# Changing a minibinder against an exoribonuclease phosphorolytic domain-containing protein

The target is the exoribonuclease phosphorolytic domain-containing protein from Parachela.

Target sequence: MANMEVDMEEAKKTGRALVPADCEPAFVRRDGGSSLFKCGDNASTTLVGLPQRGPSRQDGLTTLQVTYSFGLVARPRRVKKIGSVNATKATLKTAQDMLILRPMAKSRIRLKVCSVQSGPSEAECAVNSTSMSLLQSSYDLKDVIAAVVYTKSASGEDVFFPSDTVLHDSRKCRRPVFRLRFNVTSQVIWMSISGPSTVQEVRKAEEVCRAAASTIFQQMRHCAAGK

Starting binder: QTYDIQYQFTYNNDGLLLKVKSLYRENDDYDDDFVFPDFDDDDFDFDDDDADIIIITTTFTYDSNGTLTGEKTETRRRRRRRR

This is the structural model for those sequences.
């Protein structure tokens, strides 16, 4: 937390966009892995359970189950519902992309995501929290995923994990909002574009978001090393 | 009318692009807060609205040297549900 505040002040001095993301390892040893991840105004935890015996939905393949809950932040019910559905889908896809799932007799891995602080980057914070928690686990992984939200501010600055105010302004002024997911080799695996955009804007968004994802990957590596 | 766009990219073990799925969803002024459908879901249920959806899938093939040998595109369209 203190290092993030210092980094934000230095970024303001240089005029270079700060990626407001940070992670803290959790010490819940009984679970398969846990972490707290912060993305702009969002904060999420993901608890990765150990494999459990039980009926499989597939013949012998390991299944994934995701549950999603909200903390104390008051947001409209419709916004919470949409955010939780999108975050649940993104978490499931991220776990599928990261885990090496082996055909084993009727096993299940449960992931519990909690939005500790809800904000406009619900799905992306869930993805990043899930990635960090899987990195803290003993599971064999085939990838690591980082998610970024990006738009331009009214002053033309790059904004990552924008606030509700910035997003509202972008929508009103028809500036596009980009949501991207990157794998460990910095390839784009998923992208969402809201609002009108040109090919050049998309190419630039990919470039700046790749750099932001690199910063997030560095924070994940730092967090994992300092556990 | 404008479309919200979603892309999903799949790579092989050598890091070569195998598949791009593109989803285009008609946007009627709720462009930030809607549920994205699954690319493989044949039965779309949206919470508030149905919209016209176009899914374009491009699949790439390579020889043993990693040289691109083929490209195949498939387009699927799902119409807005009527009342």
């Amino acid at each position: 937390m203190a290092n993030m505040e210092v980094d934000m002040e230095e970024a303001k001095k240089t005029g270079r966009a700060l990626v407001p993301a940070d992670c803290e390892p959790a010490f819940v040893r009984r679970d398969g892995g846990s972490s707290l991840f912060k993305c702009g105004d969002n904060a999420s935890t993901t608890l990765v359970g150990l494999p459990q015996r039980g009926p499989s939905r597939q013949d012998g393949l390991t299944t994934l189950q995701v549950t999603y809950s909200f903390g104390l932040v008051a947001r409209p019910r419709r916004v919470k519902k949409i955010g939780s559905v999108n975050a649940t889908k993104a978490t499931l896809k991220t776990a599928q992309d990261m885990l090496i799932l082996r055909p084993m007799a009727k096993s299940r891995i449960r992931l519990k995501v909690c939005s500790v602080q809800s904000g406009p980057s619900e799905a992306e914070c869930a993805v990043n929290s899930t990635s960090m928690s899987l990195l803290q686990s003993s599971y064999d992984l085939k990838d690591v995923i980082a998610a970024v939200v990006y738009t331009k501010s009214a002053s033309g600055e790059d904004v990552f994990f924008p606030s509700d105010t910035v997003l509202h302004d972008s929508r009103k002024c028809r500036r596009p909002v980009f949501r991207l997911r990157f794998n460990v080799t910095s390839q784009v695996i998923w992208m969402s574009i809201s609002g009108p955009s040109t090919v050049q804007e998309v190419r630039k968004a990919e470039e700046v978001c790749r750099a932001a994802a690199s910063t997030i990957f560095q924070q994940m590596r730092h967090c994992a090393a300092g556990k | 009318q404008t479309y919200d766009i979603q892309y999903q990219f799949t790579y092989n073990n050598d890091g070569l692009l195998l598949k791009v799925k593109s989803l285009y969803r008609e946007n009627d002024d709720y462009d930030d807060d809607f549920v994205f459908p699954d690319f493989d879901d044949d039965d779309f249920d949206f919470d508030d609205d149905d919209a016209d959806i176009i899914i374009i899938t491009t699949t790439f093939t390579y020889d043993s040297n990693g040289t691109l040998t083929g490209e195949k595109t498939e387009t699927r369209r799902r119409r807005r549900r009527r009342r």

All structures and outcomes here are computed predictions, and none has been tested in the lab.

## V35->Y

The first candidate makes the change V35->Y in a binder loop and comes out level with the starting sequence, which remains the parent. Valine rests against target I82 and V85, whereas tyrosine only grazes target I82, G119, P120 and R179. The binder shifts, losing backbone hydrogen bonds to target N86 and K89, while its D38 gains a salt bridge to target R181. These effects may cancel.

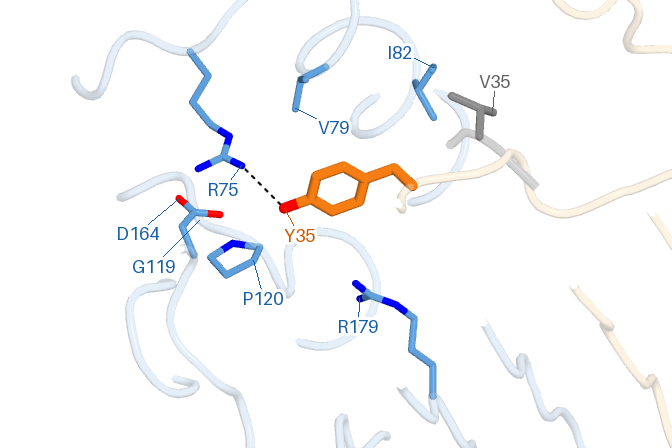
V35->Y, with the old binder overlaid on the new pose, the old side chain gray, the new one orange, and target residues including I82, G119, P120 and R179 blue. Each close-up shows one of several predicted models, with close polar atoms joined by dashes; the discussion ignores those that don't recur across predictions.

## F9->Q

F9->Q, in the binder's first strand, gives a poorer predicted binder and is dropped. Glutamine keeps the contacts with target V188 and I189 and even adds a hydrogen bond to the backbone of target W190, but binder Y11 loses its packing against target I189. The extra bond probably cannot make up for removing an aromatic ring from a hydrophobic patch.

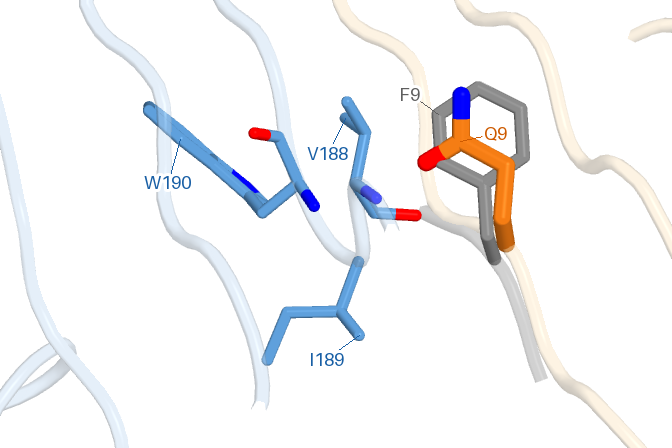
F9->Q beside target V188, I189 and W190.

## D4->H

With D4->H, near the start of the same strand, the candidate outperforms the parent sequence in silico. Aspartate only brushes target I193, S194 and G195, while histidine lies against S194 and hydrogen bonds to it. Elsewhere, binder Y3 pairs its backbone with target G195, binder Q6 hydrogen bonds to target W190, and binder F9 reaches target M191. A polar ring may seat the strand better than a short carboxylate does. H4 is carried forward.

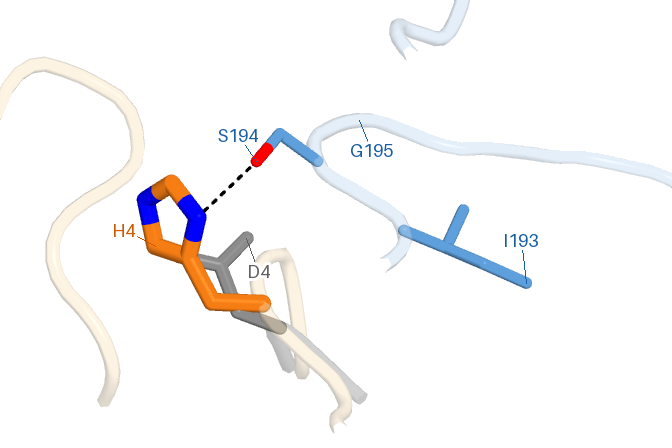
D4->H next to target I193, S194 and G195.

## V35->E

The loop change V35->E leaves the prediction about where it was and is not kept. Valine's contact with target V85 gives way to packing against target I82 and a salt bridge to target R75. The binder also moves, and its H4 no longer packs against target S194, so the new charge pair seems to be offset elsewhere.

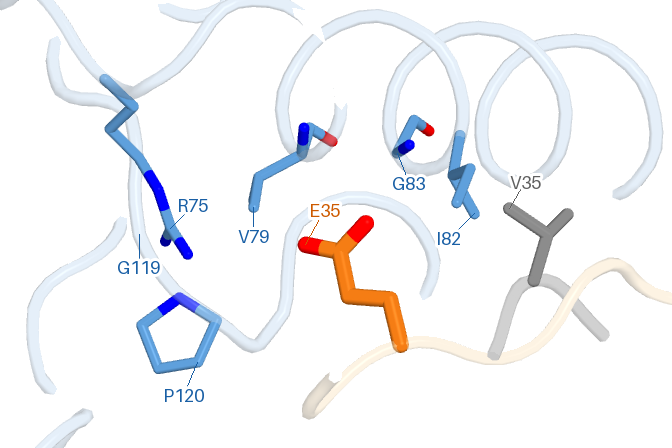
V35->E among target R75, V79 and I82, with the old binder superposed on the new pose.

## F36->N

One residue along the loop, F36->N ties with the parent sequence, so phenylalanine stays. Asparagine keeps the backbone hydrogen bond to target N86, but gives up the one to target K89 and the ring's packing against target N86 and W190. The contacts do not explain why these losses cost so little.

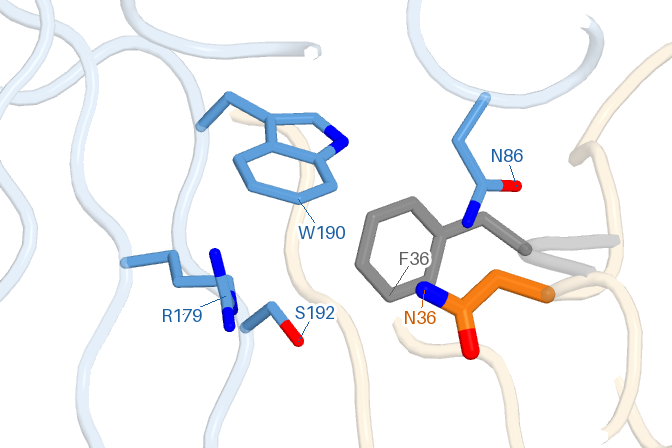
F36->N with target N86, R179, W190 and S192.

## V35->I

V35->I is neither superior nor inferior by the score. The slightly larger branched side chain leans on target I82 instead of V85, apparently an even trade between hydrophobic neighbors on a helix. The parent sequence keeps valine.

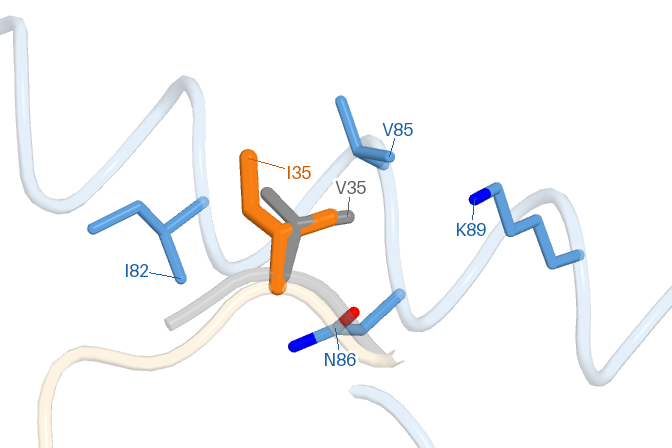
V35->I near target I82, V85, N86 and K89.

## Y7->F

Removing a hydroxyl from the first strand with Y7->F is expected to leave affinity about the same, and the change is not adopted. Both rings sit against target M191, and the backbone pairing with it persists, although side-chain contact with target I193 goes. The hydroxyl looks dispensable here.

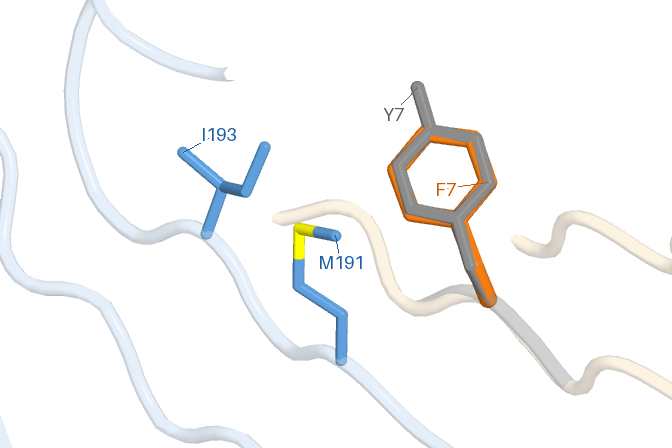
Y7->F alongside target M191 and I193.

## Y11->L

Farther along that strand, Y11->L comes out behind in the prediction and is discarded. Tyrosine lies against target Q187 and V188 and hydrogen bonds to the V188 backbone. Leucine instead touches target V188 and I189 and pairs its backbone with I189. The whole strand slips in register: binder I5 now pairs with target G195, and binder Y7 with target I193. This suggests that tyrosine helps hold the preferred alignment.

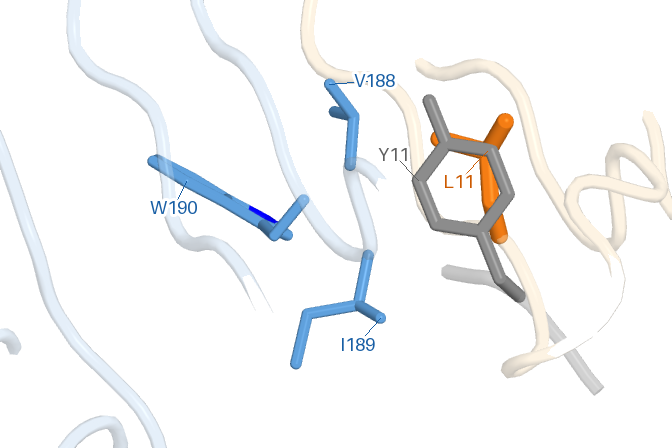
Y11->L by target V188, I189 and W190, with the old binder overlaid on the new pose.

## Q6->L

The first-strand change Q6->L performs on a par with the parent sequence in silico, and glutamine is retained. Leucine still rests on target W190 and adds contact with target S192, but its side chain cannot make glutamine's hydrogen bond to W190. The added packing may compensate in this background.

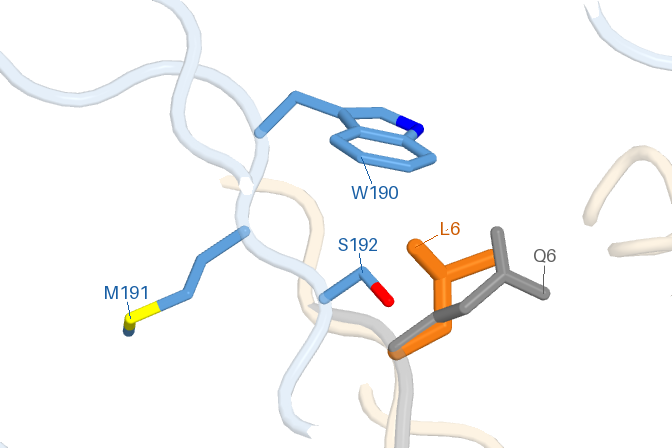
Q6->L beside target W190, M191 and S192.

## N27->V

N27->V, in a binder loop, is superior by the score and joins H4 in the parent sequence. Neither asparagine nor valine makes lasting contact with the target. Binder H4 gains a hydrogen bond to target S192, while binder Y3, F9 and Y30 lose contacts with target G195, M191 and R171, respectively. These differences do not explain the gain. Valine's branched side chain might restrict the loop's shape, but that is conjecture.

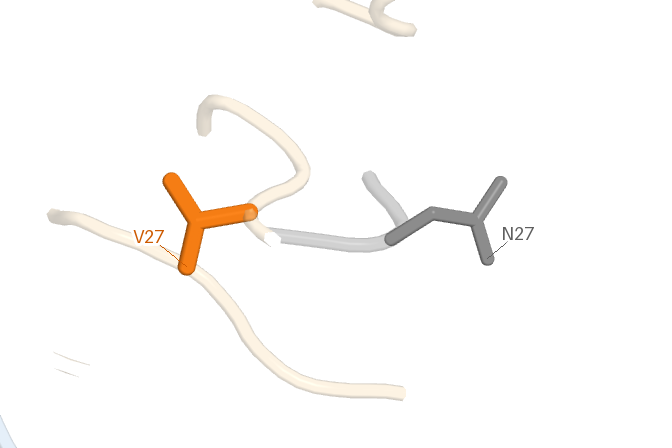
N27->V, with the old binder superposed on the new pose and no target residue near enough to draw.

## Y11->F

Y11->F is expected to reduce affinity, so tyrosine stays. Phenylalanine still touches target Q187, but loses both the packing against target V188 and the hydrogen bond to its backbone. Since only the hydroxyl is removed, and leucine lacks it too, this group probably anchors the side chain. Compare binder position 7, where the same substitution makes little difference.

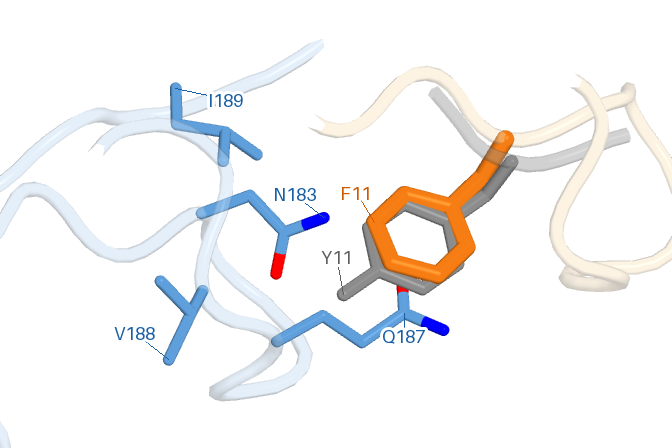
Y11->F among target N183, Q187, V188 and I189.

## I5->W

The candidate carrying I5->W in the first strand underperforms in silico and is set aside. Either residue pairs with target I193 through its backbone, and the large indole finds no packing of its own on the target. Binder F9 regains target M191, but binder D38 loses its salt bridge and packing with target K89. The extra bulk may disturb the loop indirectly.

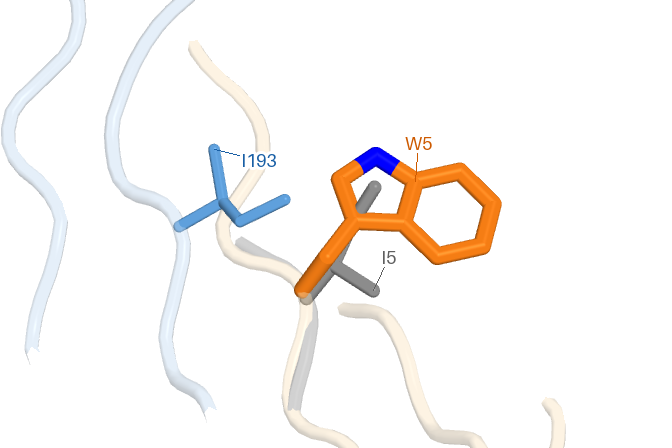
I5->W next to target I193.

## D32->P

A poorer predicted binder results from the loop change D32->P, which is not kept. Aspartate forms salt bridges with target R171 and R179, whereas proline makes no consistent contact. Hydrogen bonds from binder Q6 to target W190 and from binder F36 to target K89 also disappear. Losing the charge is a likely cause, though proline's rigid backbone may contribute.

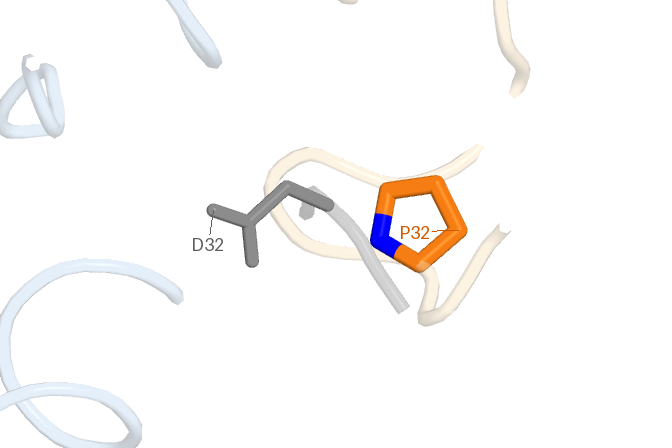
D32->P, with the old binder overlaid on the new pose and no target residue within drawing range.

## F9->W

F9->W finishes even with the parent sequence in the prediction, so F9 remains. Tryptophan preserves the contacts with target V188 and I189 and extends to W190 and M191, while binder Q6 loses its hydrogen bond to target W190. Taken with the glutamine result, this suggests that the site favors a hydrophobic ring but gains little from a bigger one.

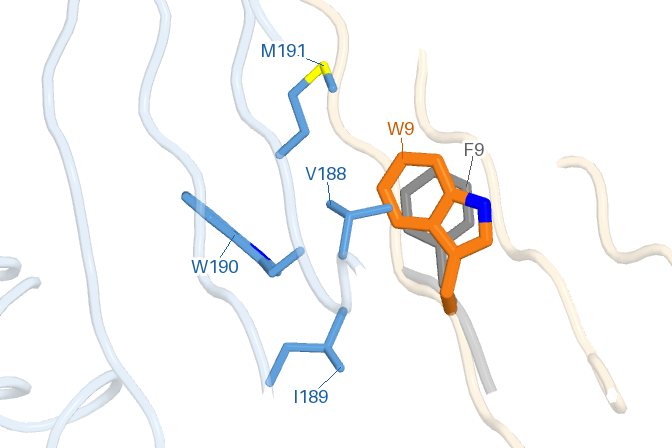
F9->W against target V188, I189, W190 and M191.

## V35->Q

V35->Q is inferior by the score and is rejected. In this parent sequence valine touches target I82 and V85, and glutamine keeps only V85. Binder F36 also loses its packing against target R179, and binder D38 its salt bridge to target K89. Polarity alone is an unlikely explanation, since glutamate is tolerated in an earlier parent. Uncompensated losses along the loop may matter more.

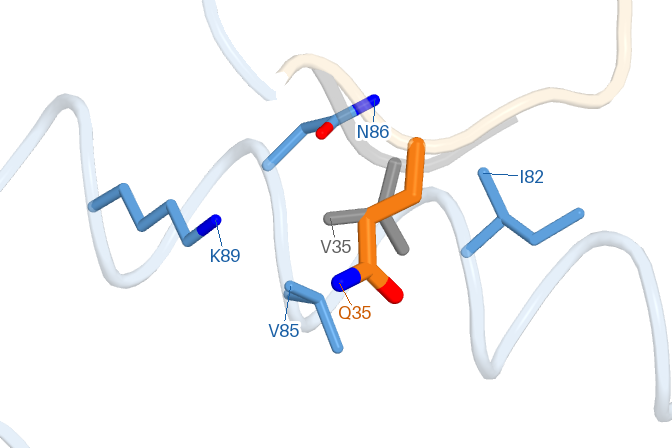
V35->Q near target I82, V85, N86 and K89.

## F34->V

The neighboring loop change F34->V falls behind in the prediction and is not carried forward. Both residues make the same backbone hydrogen bond to target N86, so the contacts do not account for the drop.

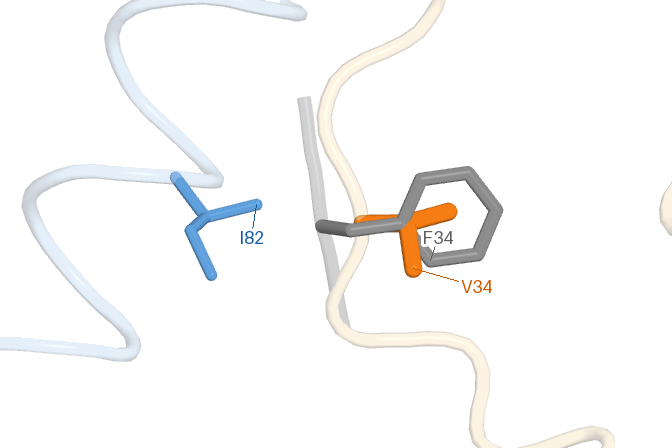
F34->V beside target I82.

## Q6->L with V27 present

Repeated on the parent sequence that now includes V27, Q6->L underperforms in silico, and glutamine stays. Leucine again trades the hydrogen bond to target W190 for contact with target S192. This time binder D38 also loses its salt bridge and packing with target K89, which may tip the balance. A change that is neutral in one background need not be neutral in another.

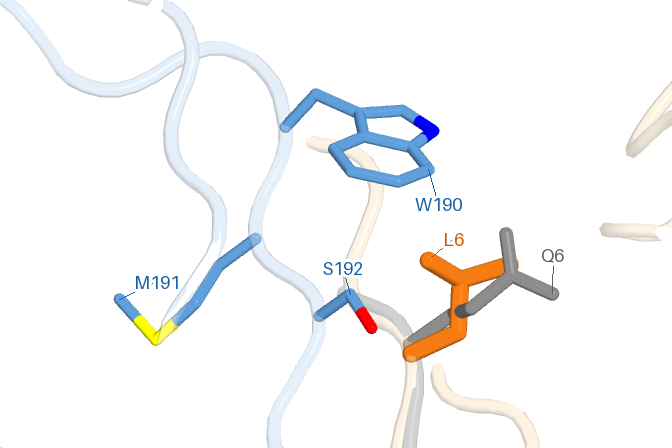
Q6->L with target W190, M191 and S192.

## The resulting design

The best design carries D4->H and N27->V. It is a far better predicted binder than the starting sequence, and its interface is modelled with confidence.

Final binder: QTYHIQYQFTYNNDGLLLKVKSLYREVDDYDDDFVFPDFDDDDFDFDDDDADIIIITTTFTYDSNGTLTGEKTETRRRRRRRR

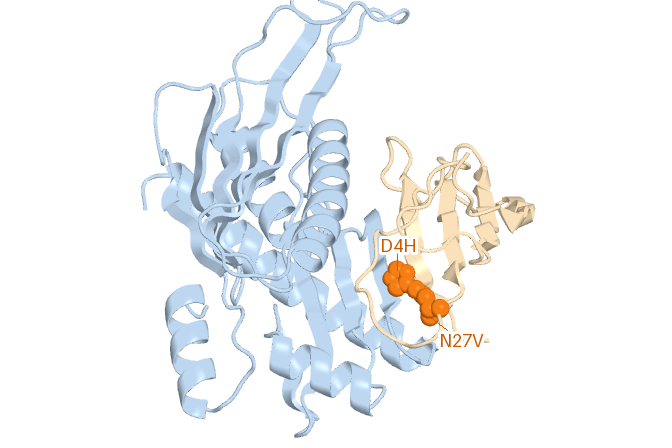
The final complex, with the target pale blue, the binder pale orange, and the changed side chains H4 and V27 as orange spheres.

## What the predictions favor for this target

The predictions favor a binder strand whose positions 5, 7 and 9 pair backbone to backbone with target I193, M191 and I189. Along it, they prefer histidine over aspartate at 4, near target S192 and S194, and glutamine is the safer choice at 6, against target W190. Position 7 accepts tyrosine or phenylalanine, and position 9 phenylalanine or tryptophan. Position 11 does best with tyrosine, which hydrogen bonds to the backbone of target V188.

In the binder loop, the favored design places D32 against target R171 and R179, and D38 against target K89. Binder V35 covers target I82 and V85, and no replacement tried improves on it. Phenylalanine at 34 and valine at 27 are preferred for reasons the contacts leave open, while position 36 tolerates asparagine in the background tested.

The binder changes to avoid, on these predictions, are tryptophan at 5, glutamine at 9 or 35, leucine or phenylalanine at 11, proline at 32, valine at 34, and leucine at 6 once V27 is present.